Biochemist: An aspartate on one of the target's helices hydrogen-bonds to the backbone of our nanobody's CDR3 loop. The target is an antibiotic biosynthesis monooxygenase from an Acidimicrobiaceae bacterium.

Target sequence: MQLIYFETVRDSHDNDDLHATAVADMRVLAEETDGFVQWRDRDEGLTYWGVVIFENEEAAVRWSTHPDHARIHNLAEGGLYASIRTIAFDSVRDKSYRDGA

Starting nanobody: QVQLVESGGGLVQPGGRLRLSCAASGFDIKYYRNQWYRQSPGTERELVAAIFSYRDTTDYGDSVKGRFTISRDNAKTTVYLEMNSLKPEDTATYYCSASALFSQYWGRGTQVTVSS

Structure prediction before any mutation:
């Protein structure tokens, strides 16, 4: 699996609506990407962060290189964010508990 | 799967009041703009009220300003329209909408009829 950590920081609440609607469409795009697994996020006011998980790097690259991904970034990035950070991680171990199996 | 389901429409006398509800499922409404639109037969759909993502800033069509109030409860994933001092001109099908930059979702509508 590949996990992408993402974080955005804004200087003010002036663009809350643009930020929120960009997040909404980015999540829709991820959920529609073949190989999507999970999206988890946290809204801490001016700091928004989370993780998106794909089955593999190929799926994550399909999402990050999608033309609509670039369109959302272009609409959102023109001075909206004081900082943007993303980190990609590959899973080394994947363990789960299954009750009743 | 995204769903928007309106309720609370009906027949009311002029000067009356109604409360419309829009139950949302399949997405987190706080990241969306939410709107109420209305449409009468033979007319274009018109914006009635909007509530913006996060900060709950609102906007209203001129003909309803001061009479209608949009609100939402993010925990219940529900958008409301309080309609007061209803007039025959408010008779229409009322539609709930949720929009992002590109995505837009619509309910099926609820009928409001204001007649003496």
């Amino acid at each position: 699996m590949q996990l992408i950590y993402f974080e955005t920081v804004r200087d003010s609440h002036d663009n809350d609506d643009l930020h929120a609607t960009a997040v909404a469409d980015m999540r829709v795009l991820a959920e529609e990407t073949d190989g999507f697994v999970q999206w988890r996020d946290r809204d801490e006011g001016l700091t928004y962060w989370g993780v998106v998980i794909f089955e593999n790097e190929e799926a994550a690259v399909r999402w990050s290189t999608h033309p609509d991904h670039a369109r959302i970034h272009n609409l959102a990035e023109g001075g909206l964010y004081a900082s943007i950070r993303t980190i990609a991680f590959d899973s080394v171990r994947d363990k789960s508990y299954r009750d009743g199996a | 799967q995204v769903q928007l389901v309106e309720s609370g429409g009906g027949l009311v006398q002029p000067g009356g009041r109604l409360r419309l509800s829009c139950a949302a499922s399949g997405f987190d409404i706080k990241y969306y703009r939410n709107q109420w639109y209305r449409q009468s037969p033979g007319t274009e759909r018109e914006l009635v009220a909007a509530i913006f993502s996060y900060r709950d800033t609102t906007d209203y069509g001129d003909s309803v300003k001061g009479r209608f109030t949009i609100s939402r409860d993010n925990a219940k994933t529900t958008v409301y329209l309080e309609m007061n001092s209803l007039k025959p001109e408010d008779t229409a099908t009322y539609y709930c909408s949720a929009s992002a930059l590109f995505s837009q979702y619509w309910g099926r509508g609820t009928q409001v009829t204001v007649s003496s």

Structural biologist: That is the target's Asp25, numbering sequentially along each chain rather than by an antibody scheme. Every structure and binding outcome here is a computational prediction, not a measurement. Each round mutates the template, meaning the best nanobody so far.

Biochemist: Round one is Ser103Thr, in CDR3. The serine hydrogen-bonds to the target's Asp25 through both backbone and side chain. What happens?

Structural biologist: Computed binding goes up, so this becomes the template. Threonine keeps those bonds, and the nanobody's Lys30 now packs against its salt-bridge partner, the target's Asp43. The added methyl may steady the loop while preserving the hydroxyl.

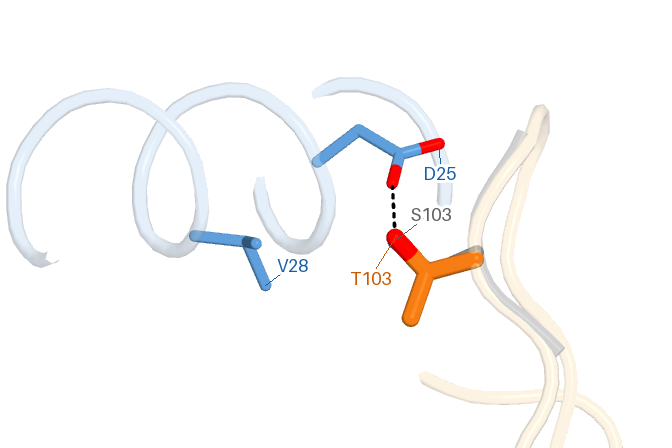
Ser103Thr near target Asp25 and Val28, with the old side chain gray, the new one orange and target residues blue. Throughout, dashed lines are the polar contacts of just the one model drawn; the text follows the consensus of the predictions, so the two can differ.

Biochemist: Next, Tyr31Glu with Leu101Val. Tyr31, in CDR1, lies against the target's Ala20, Val23, Ala24 and Tyr48. Leu101, in CDR3, touches its Thr21, Ala22 and Leu75, with a backbone bond to Asp25.

Structural biologist: Predicted affinity decreases sharply, and no reliable complex emerges. A charge on a largely nonpolar patch could be responsible, as could the shorter valine.

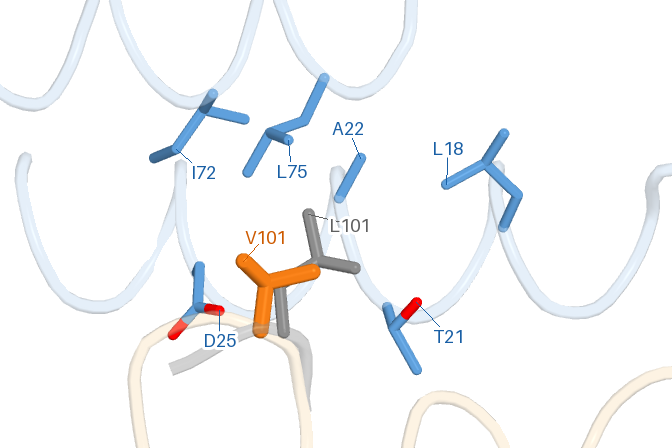
Leu101Val overlaid on the template's pose, near target Thr21, Ala22 and Leu75.

Biochemist: What about Tyr31Phe alone, on that same patch?

Structural biologist: It is predicted to impair binding severely, leaving the nanobody's placement uncertain. Only a hydroxyl is removed, and the template's contacts don't explain why that matters in this sequence.

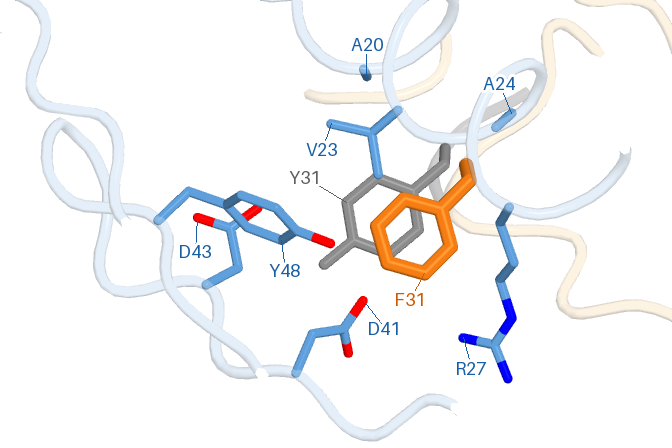
Tyr31Phe near target Ala20, Val23, Ala24 and Tyr48.

Biochemist: Leu101Gln with Phe102Leu? Beside Leu101 and its contacts, Phe102 rests on the target's Asp25, Arg71, Ile72 and Leu75, and its backbone also bonds to Asp25.

Structural biologist: Computed binding goes down steeply, with no trustworthy pose. The loop gains a polar group and loses a ring, and either might weaken its hydrophobic packing.

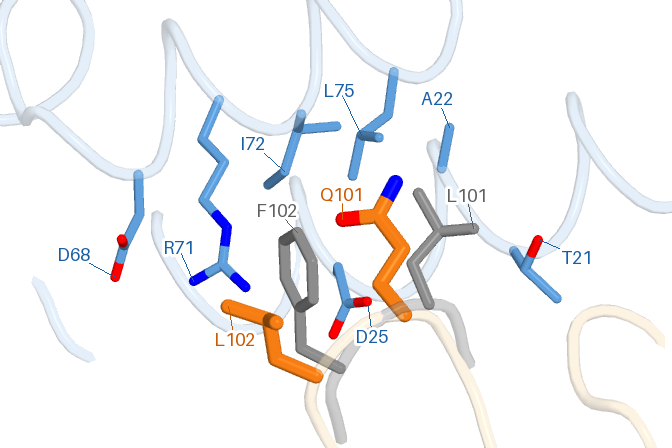
Leu101Gln and Phe102Leu overlaid on the template's pose, near target Thr21, Arg71, Ile72 and Leu75.

Biochemist: Arg33Leu changes CDR1. The arginine packs against the target's Asp17 and Thr21 and forms a salt bridge with Asp17.

Structural biologist: Predicted affinity decreases greatly, and the docking becomes uncertain. Leucine cannot pair with a carboxylate, so losing the salt bridge is the likely cause.

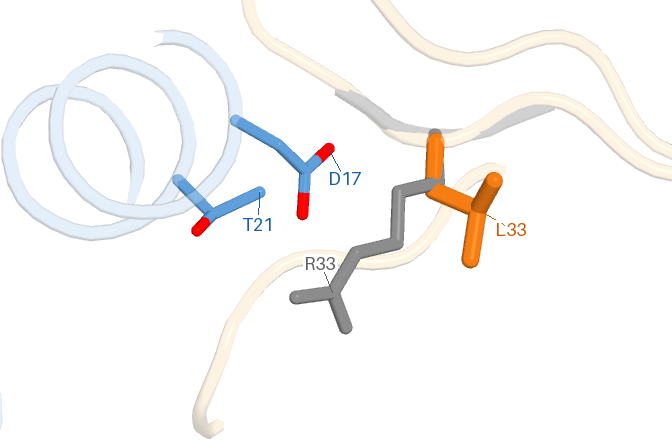
Arg33Leu overlaid on the template's pose, near target Asp17 and Thr21.

Biochemist: And Leu101Thr by itself, where leucine meets the target's Thr21, Ala22 and Leu75?

Structural biologist: The mutation is predicted to impair binding badly, with no dependable pose. Threonine is probably too short or too polar to fill that space.

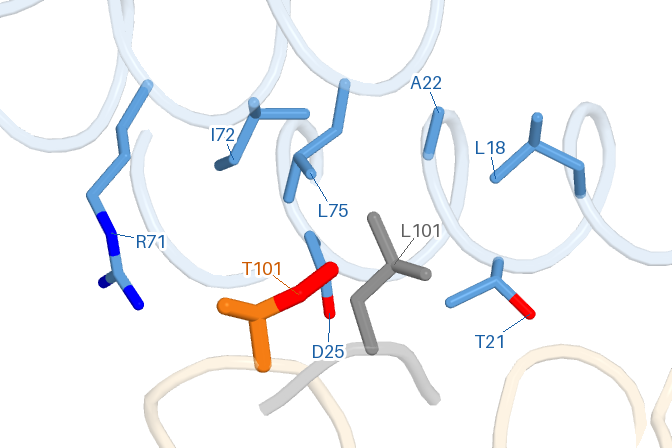
Leu101Thr near target Thr21, Ala22, Ile72 and Leu75.

Biochemist: In CDR2, Ser53 hydrogen-bonds to the target's Asp17 through backbone and side chain. How does Ser53Lys fare?

Structural biologist: Computed binding goes down a long way, and the complex is poorly defined. Lysine complements aspartate in charge, but its long side chain may not fit so close to the helix.

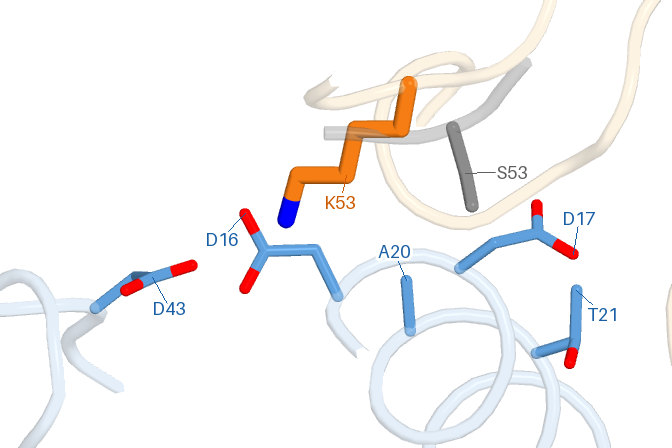
Ser53Lys near target Asp16, Asp17 and Ala20.

Biochemist: Now Tyr32Thr with Thr103Leu. Tyr32, in CDR1, covers the target's Ala24, while Thr103 bonds to its Asp25.

Structural biologist: Predicted affinity decreases markedly, without a credible docking. Both an aromatic ring and a hydrogen-bonding threonine are replaced, so I can't assign the blame.

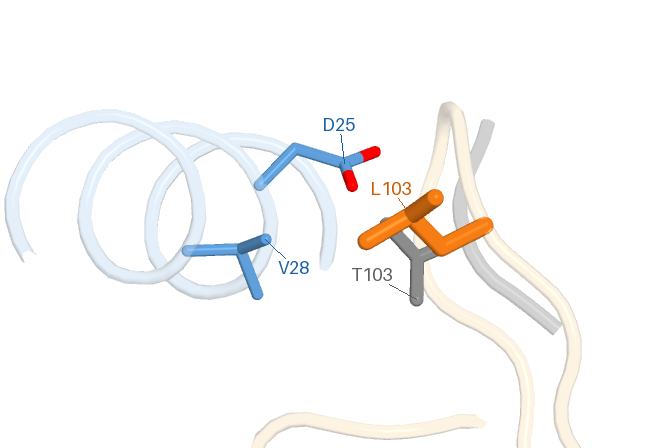
Thr103Leu overlaid on the template's pose, near target Asp25 and Val28.

Biochemist: Tyr31Val with Tyr32Leu? Those rings cover the target's surface around Ala20, Val23 and Ala24.

Structural biologist: Together they are predicted to impair binding heavily, and no convincing pose remains. Both replacements are hydrophobic, which suggests that size or ring shape matters too.

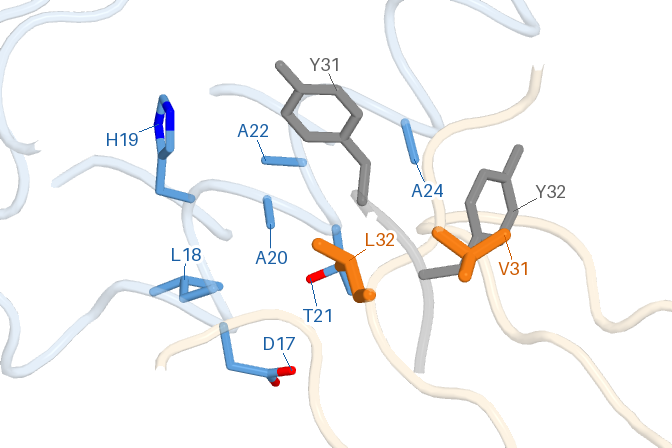
Tyr31Val and Tyr32Leu overlaid on the template's pose, near target Ala20, Thr21 and Ala24.

Biochemist: Asp56Gly alters a CDR2 residue with no persistent target contact. What does that do?

Structural biologist: Predicted affinity increases, and the mutation joins the template. Glycine makes no lasting contact either, so the effect seems indirect. Removing a negative charge may help against this aspartate-rich site, or glycine may ease the loop's turn.

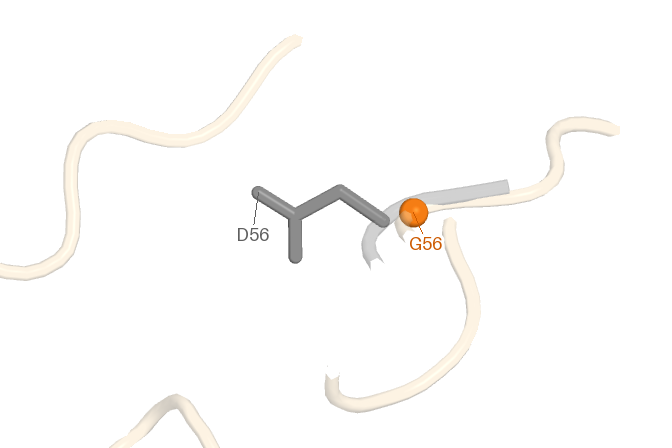
Asp56Gly, with no target residue close enough to be drawn.

Biochemist: Then Leu101Ile. In this template, the leucine touches the target's Thr21 and Ala22 and keeps its backbone bond to Asp25.

Structural biologist: Computed binding stays about level, so leucine remains. Isoleucine holds those contacts and also reaches the target's Leu75. Matching size and hydrophobicity presumably make them interchangeable.

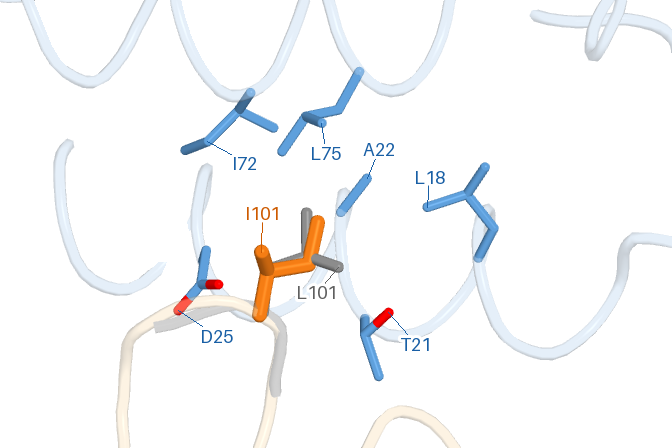
Leu101Ile near target Thr21, Ala22, Asp25 and Leu75.

Biochemist: Consider Tyr31Leu, Arg33Tyr, Phe52Gly and Arg55Thr together. Tyr31 contacts the target's Ala20, Val23 and Tyr48, and Arg33 pairs with its Asp17. In CDR2, Phe52 leans on that same Asp17, and Arg55 on the target's His13.

Structural biologist: Computed binding goes down drastically, with no reliable placement. Losing Arg33 is a plausible cause, given Arg33Leu, but these mutations can't be separated.

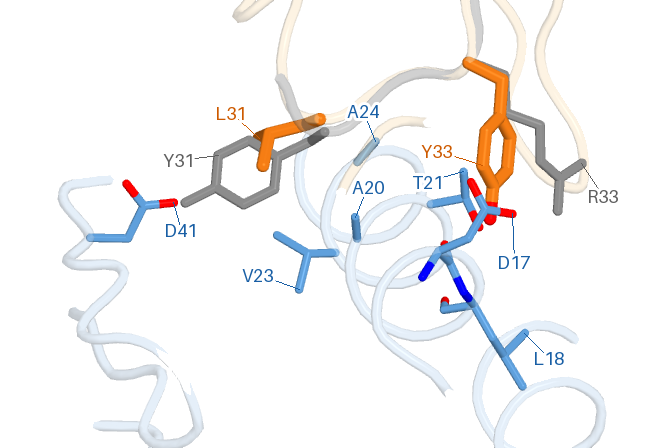
Arg33Tyr and Tyr31Leu overlaid on the template's pose, near target Asp17, Ala20, Thr21 and Val23.

Biochemist: What of Tyr32Val alone, at the contact with the target's Ala24?

Structural biologist: A large decrease in predicted affinity follows, and the pose is uncertain. Alanine offers little surface, so a broad ring may be needed to reach and cover it. That would also fit the threonine and leucine variants.

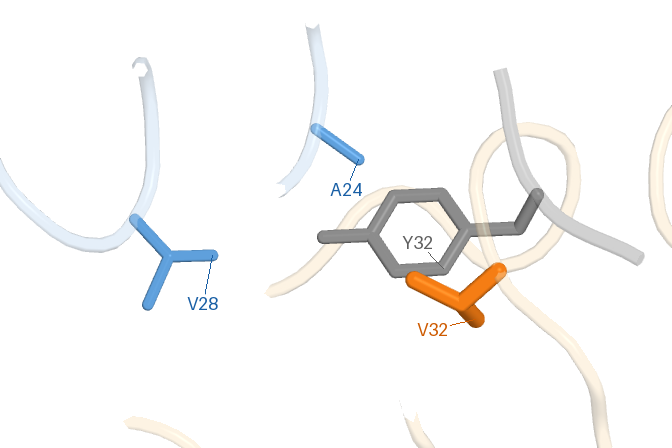
Tyr32Val near target Ala24 and Val28.

Biochemist: Phe52Leu with Ser53Ala? Both sit at the target's Asp17, the phenylalanine packing and the serine hydrogen-bonding.

Structural biologist: The pair is predicted to improve binding, and both enter the template. Leu52 still touches Asp17, while Ala53 keeps the backbone bond and packs against the aspartate. The serine hydroxyl appears dispensable, and smallness may matter more there, though neither mutation can take sole credit.

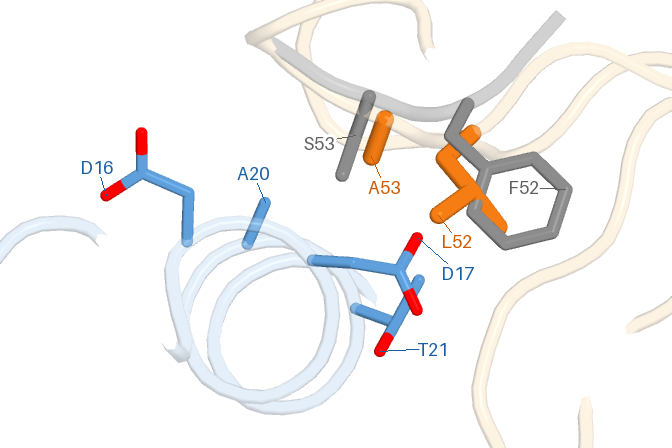
Ser53Ala and Phe52Leu near target Asp16, Asp17, Ala20 and Thr21.

Biochemist: How does Leu101Ile do in this template, where leucine touches the target's Thr21, Ala22 and Leu75?

Structural biologist: Predicted affinity is essentially unchanged, and the template stands. Isoleucine reproduces the packing and the backbone bond to the target's Asp25, so either isomer seems to fit.

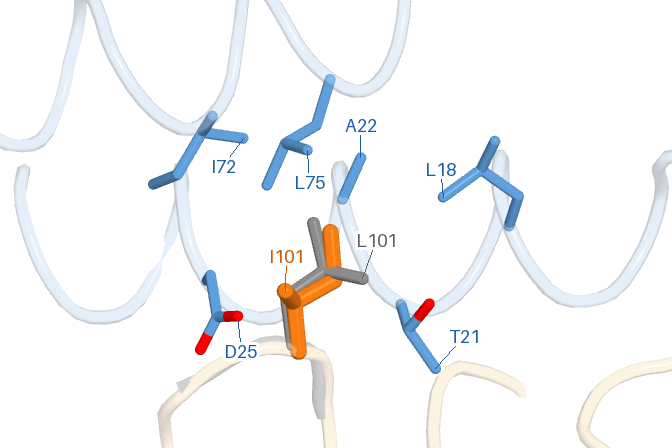
Leu101Ile near target Thr21, Ala22, Ile72 and Leu75.

Biochemist: Next come Tyr31Phe, Asn34Leu, Leu52Gly and Leu101Ile. Tyr31 lies on the target's Ala20, Val23, Ala24 and Tyr48, and Asn34, in CDR1, has no stable contact. Leu52 touches the target's Asp17, and Leu101 its Thr21, Ala22 and Leu75.

Structural biologist: Computed binding goes up, and the whole set is carried forward. Phe31 packs on Ala20, Val23 and Tyr48 and gains a backbone-to-backbone hydrogen bond with the target's Thr21. Leu34 makes no steady contact, Gly52 only grazes Asp17, and Ile101 keeps leucine's contacts. The nanobody's Arg55 leaves the target's His13.

Since Tyr31Phe alone was so damaging in an earlier template, its effect seems to depend on the surrounding sequence. Which mutation supplies the gain is unresolved.

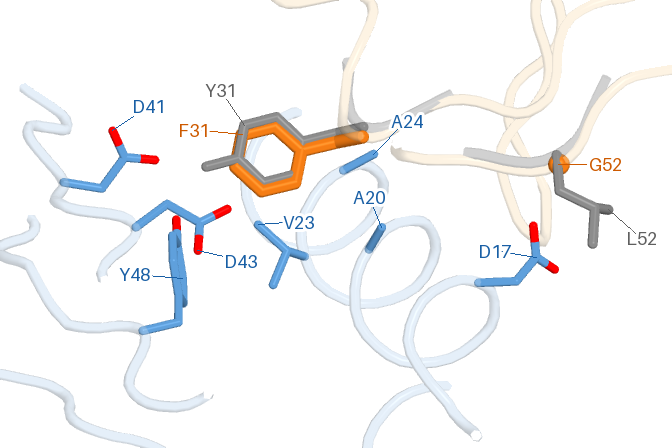
Tyr31Phe and Leu52Gly near target Asp17, Ala20, Val23 and Tyr48.

Biochemist: And Gly52His, Ala100Asn, Phe102Met and Thr103His? Gly52 skims the target's Asp17. In CDR3, Ala100 touches the target's Thr21, Phe102 its Asp25, Arg71 and Ile72, and Thr103 bonds to Asp25.

Structural biologist: These are predicted to impair binding strongly, with no well-defined complex. Changing so much of CDR3 may disturb its hold on Asp25, but no single cause is isolated.

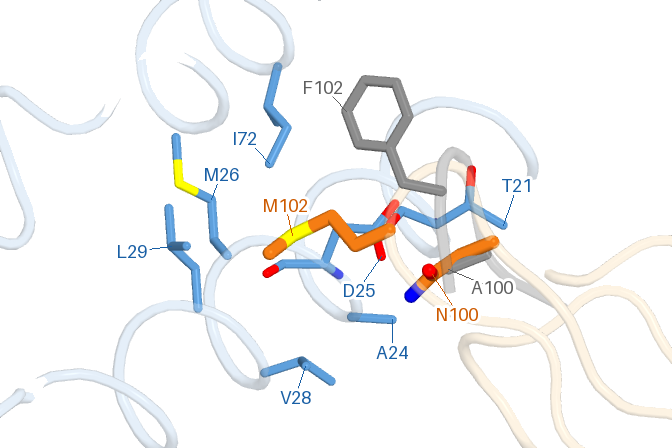
Phe102Met and Ala100Asn overlaid on the template's pose, near target Thr21, Asp25 and Ile72.

Biochemist: Arg33His, where arginine touches the target's Thr21 and forms the salt bridge to Asp17?

Structural biologist: Predicted affinity decreases steeply, and the docking is unreliable. Histidine is shorter and mostly uncharged at neutral pH, so it probably cannot sustain that bridge.

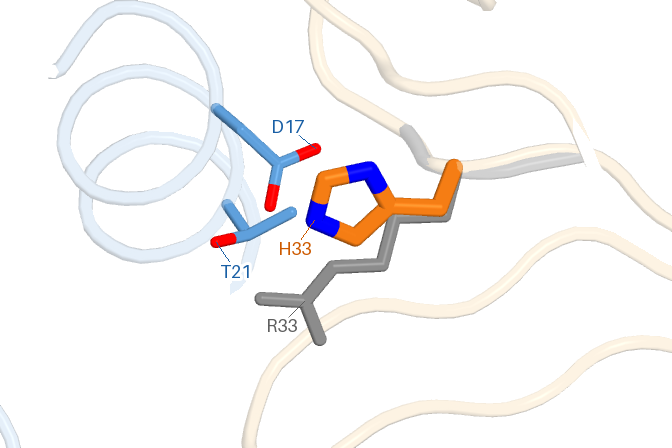
Arg33His overlaid on the template's pose, near target Asp17 and Thr21.

Biochemist: Take Phe31Tyr, Arg33Gln, Tyr54Asn and Ile101Leu. Phe31 sits on the target's Ala20, Val23 and Tyr48, Arg33 at its Asp17, and Ile101 against its Thr21, Ala22 and Leu75. Tyr54, in CDR2, packs along the target's Asp16, His19, Ala20 and Asp43, hydrogen-bonding to Asp43.

Structural biologist: Computed binding goes down sharply, leaving no credible pose. Tyr31 and Leu101 both served in earlier templates, so suspicion falls on the lost Arg33 charge, the lost Tyr54 ring, or both.

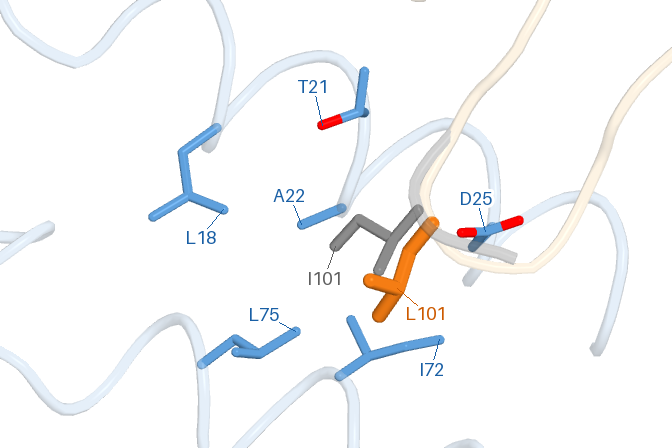
Ile101Leu overlaid on the template's pose, near target Thr21, Ala22 and Leu75.

Biochemist: Which design comes out best overall?

Structural biologist: The template from round sixteen, which carries Tyr31Phe, Asn34Leu, Phe52Gly, Ser53Ala, Asp56Gly, Leu101Ile and Ser103Thr relative to the start. Its predicted affinity is far higher and its interface is confidently modelled, though real binding is unknown.

Final nanobody: QVQLVESGGGLVQPGGRLRLSCAASGFDIKFYRLQWYRQSPGTERELVAAIGAYRGTTDYGDSVKGRFTISRDNAKTTVYLEMNSLKPEDTATYYCSASAIFTQYWGRGTQVTVSS

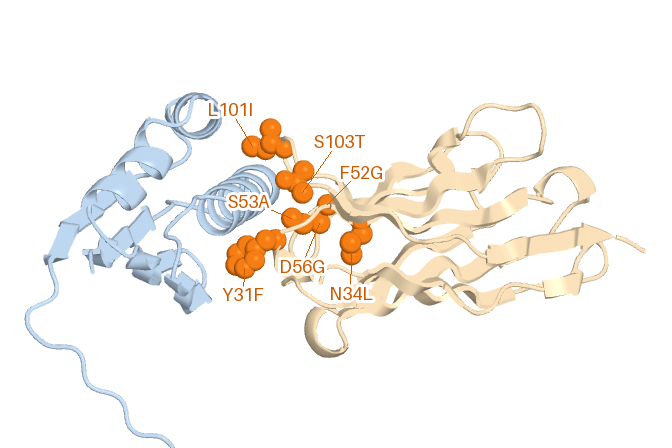
The whole final complex, with the target pale blue, the nanobody pale orange and side chains that differ from the start as orange spheres.

Biochemist: So what does this target want from a binder?

Structural biologist: The predictions favor a nanobody that engages the aspartates of the target's helix and covers the surface between them. At the target's Asp17, that means arginine at binder position 33 and a small residue at 53. At its Asp25, it means the backbone of binder positions 101 to 103, with threonine preferred to serine at 103.

For packing, they favor aromatic rings at binder positions 31 and 32, with tyrosine or phenylalanine at 31 depending on context, and leucine or isoleucine at 101. The nanobody's Lys30 and Tyr54 hold the target's Asp43, while its Ala100 and Phe102 extend the CDR3 packing, though none of these is tested alone. Glycine is preferred to aspartate at binder position 56, and position 52 can do without a ring.

They disfavor replacing Arg33, shrinking the rings at 31 and 32, putting lysine at 53, or making 101 shorter or polar.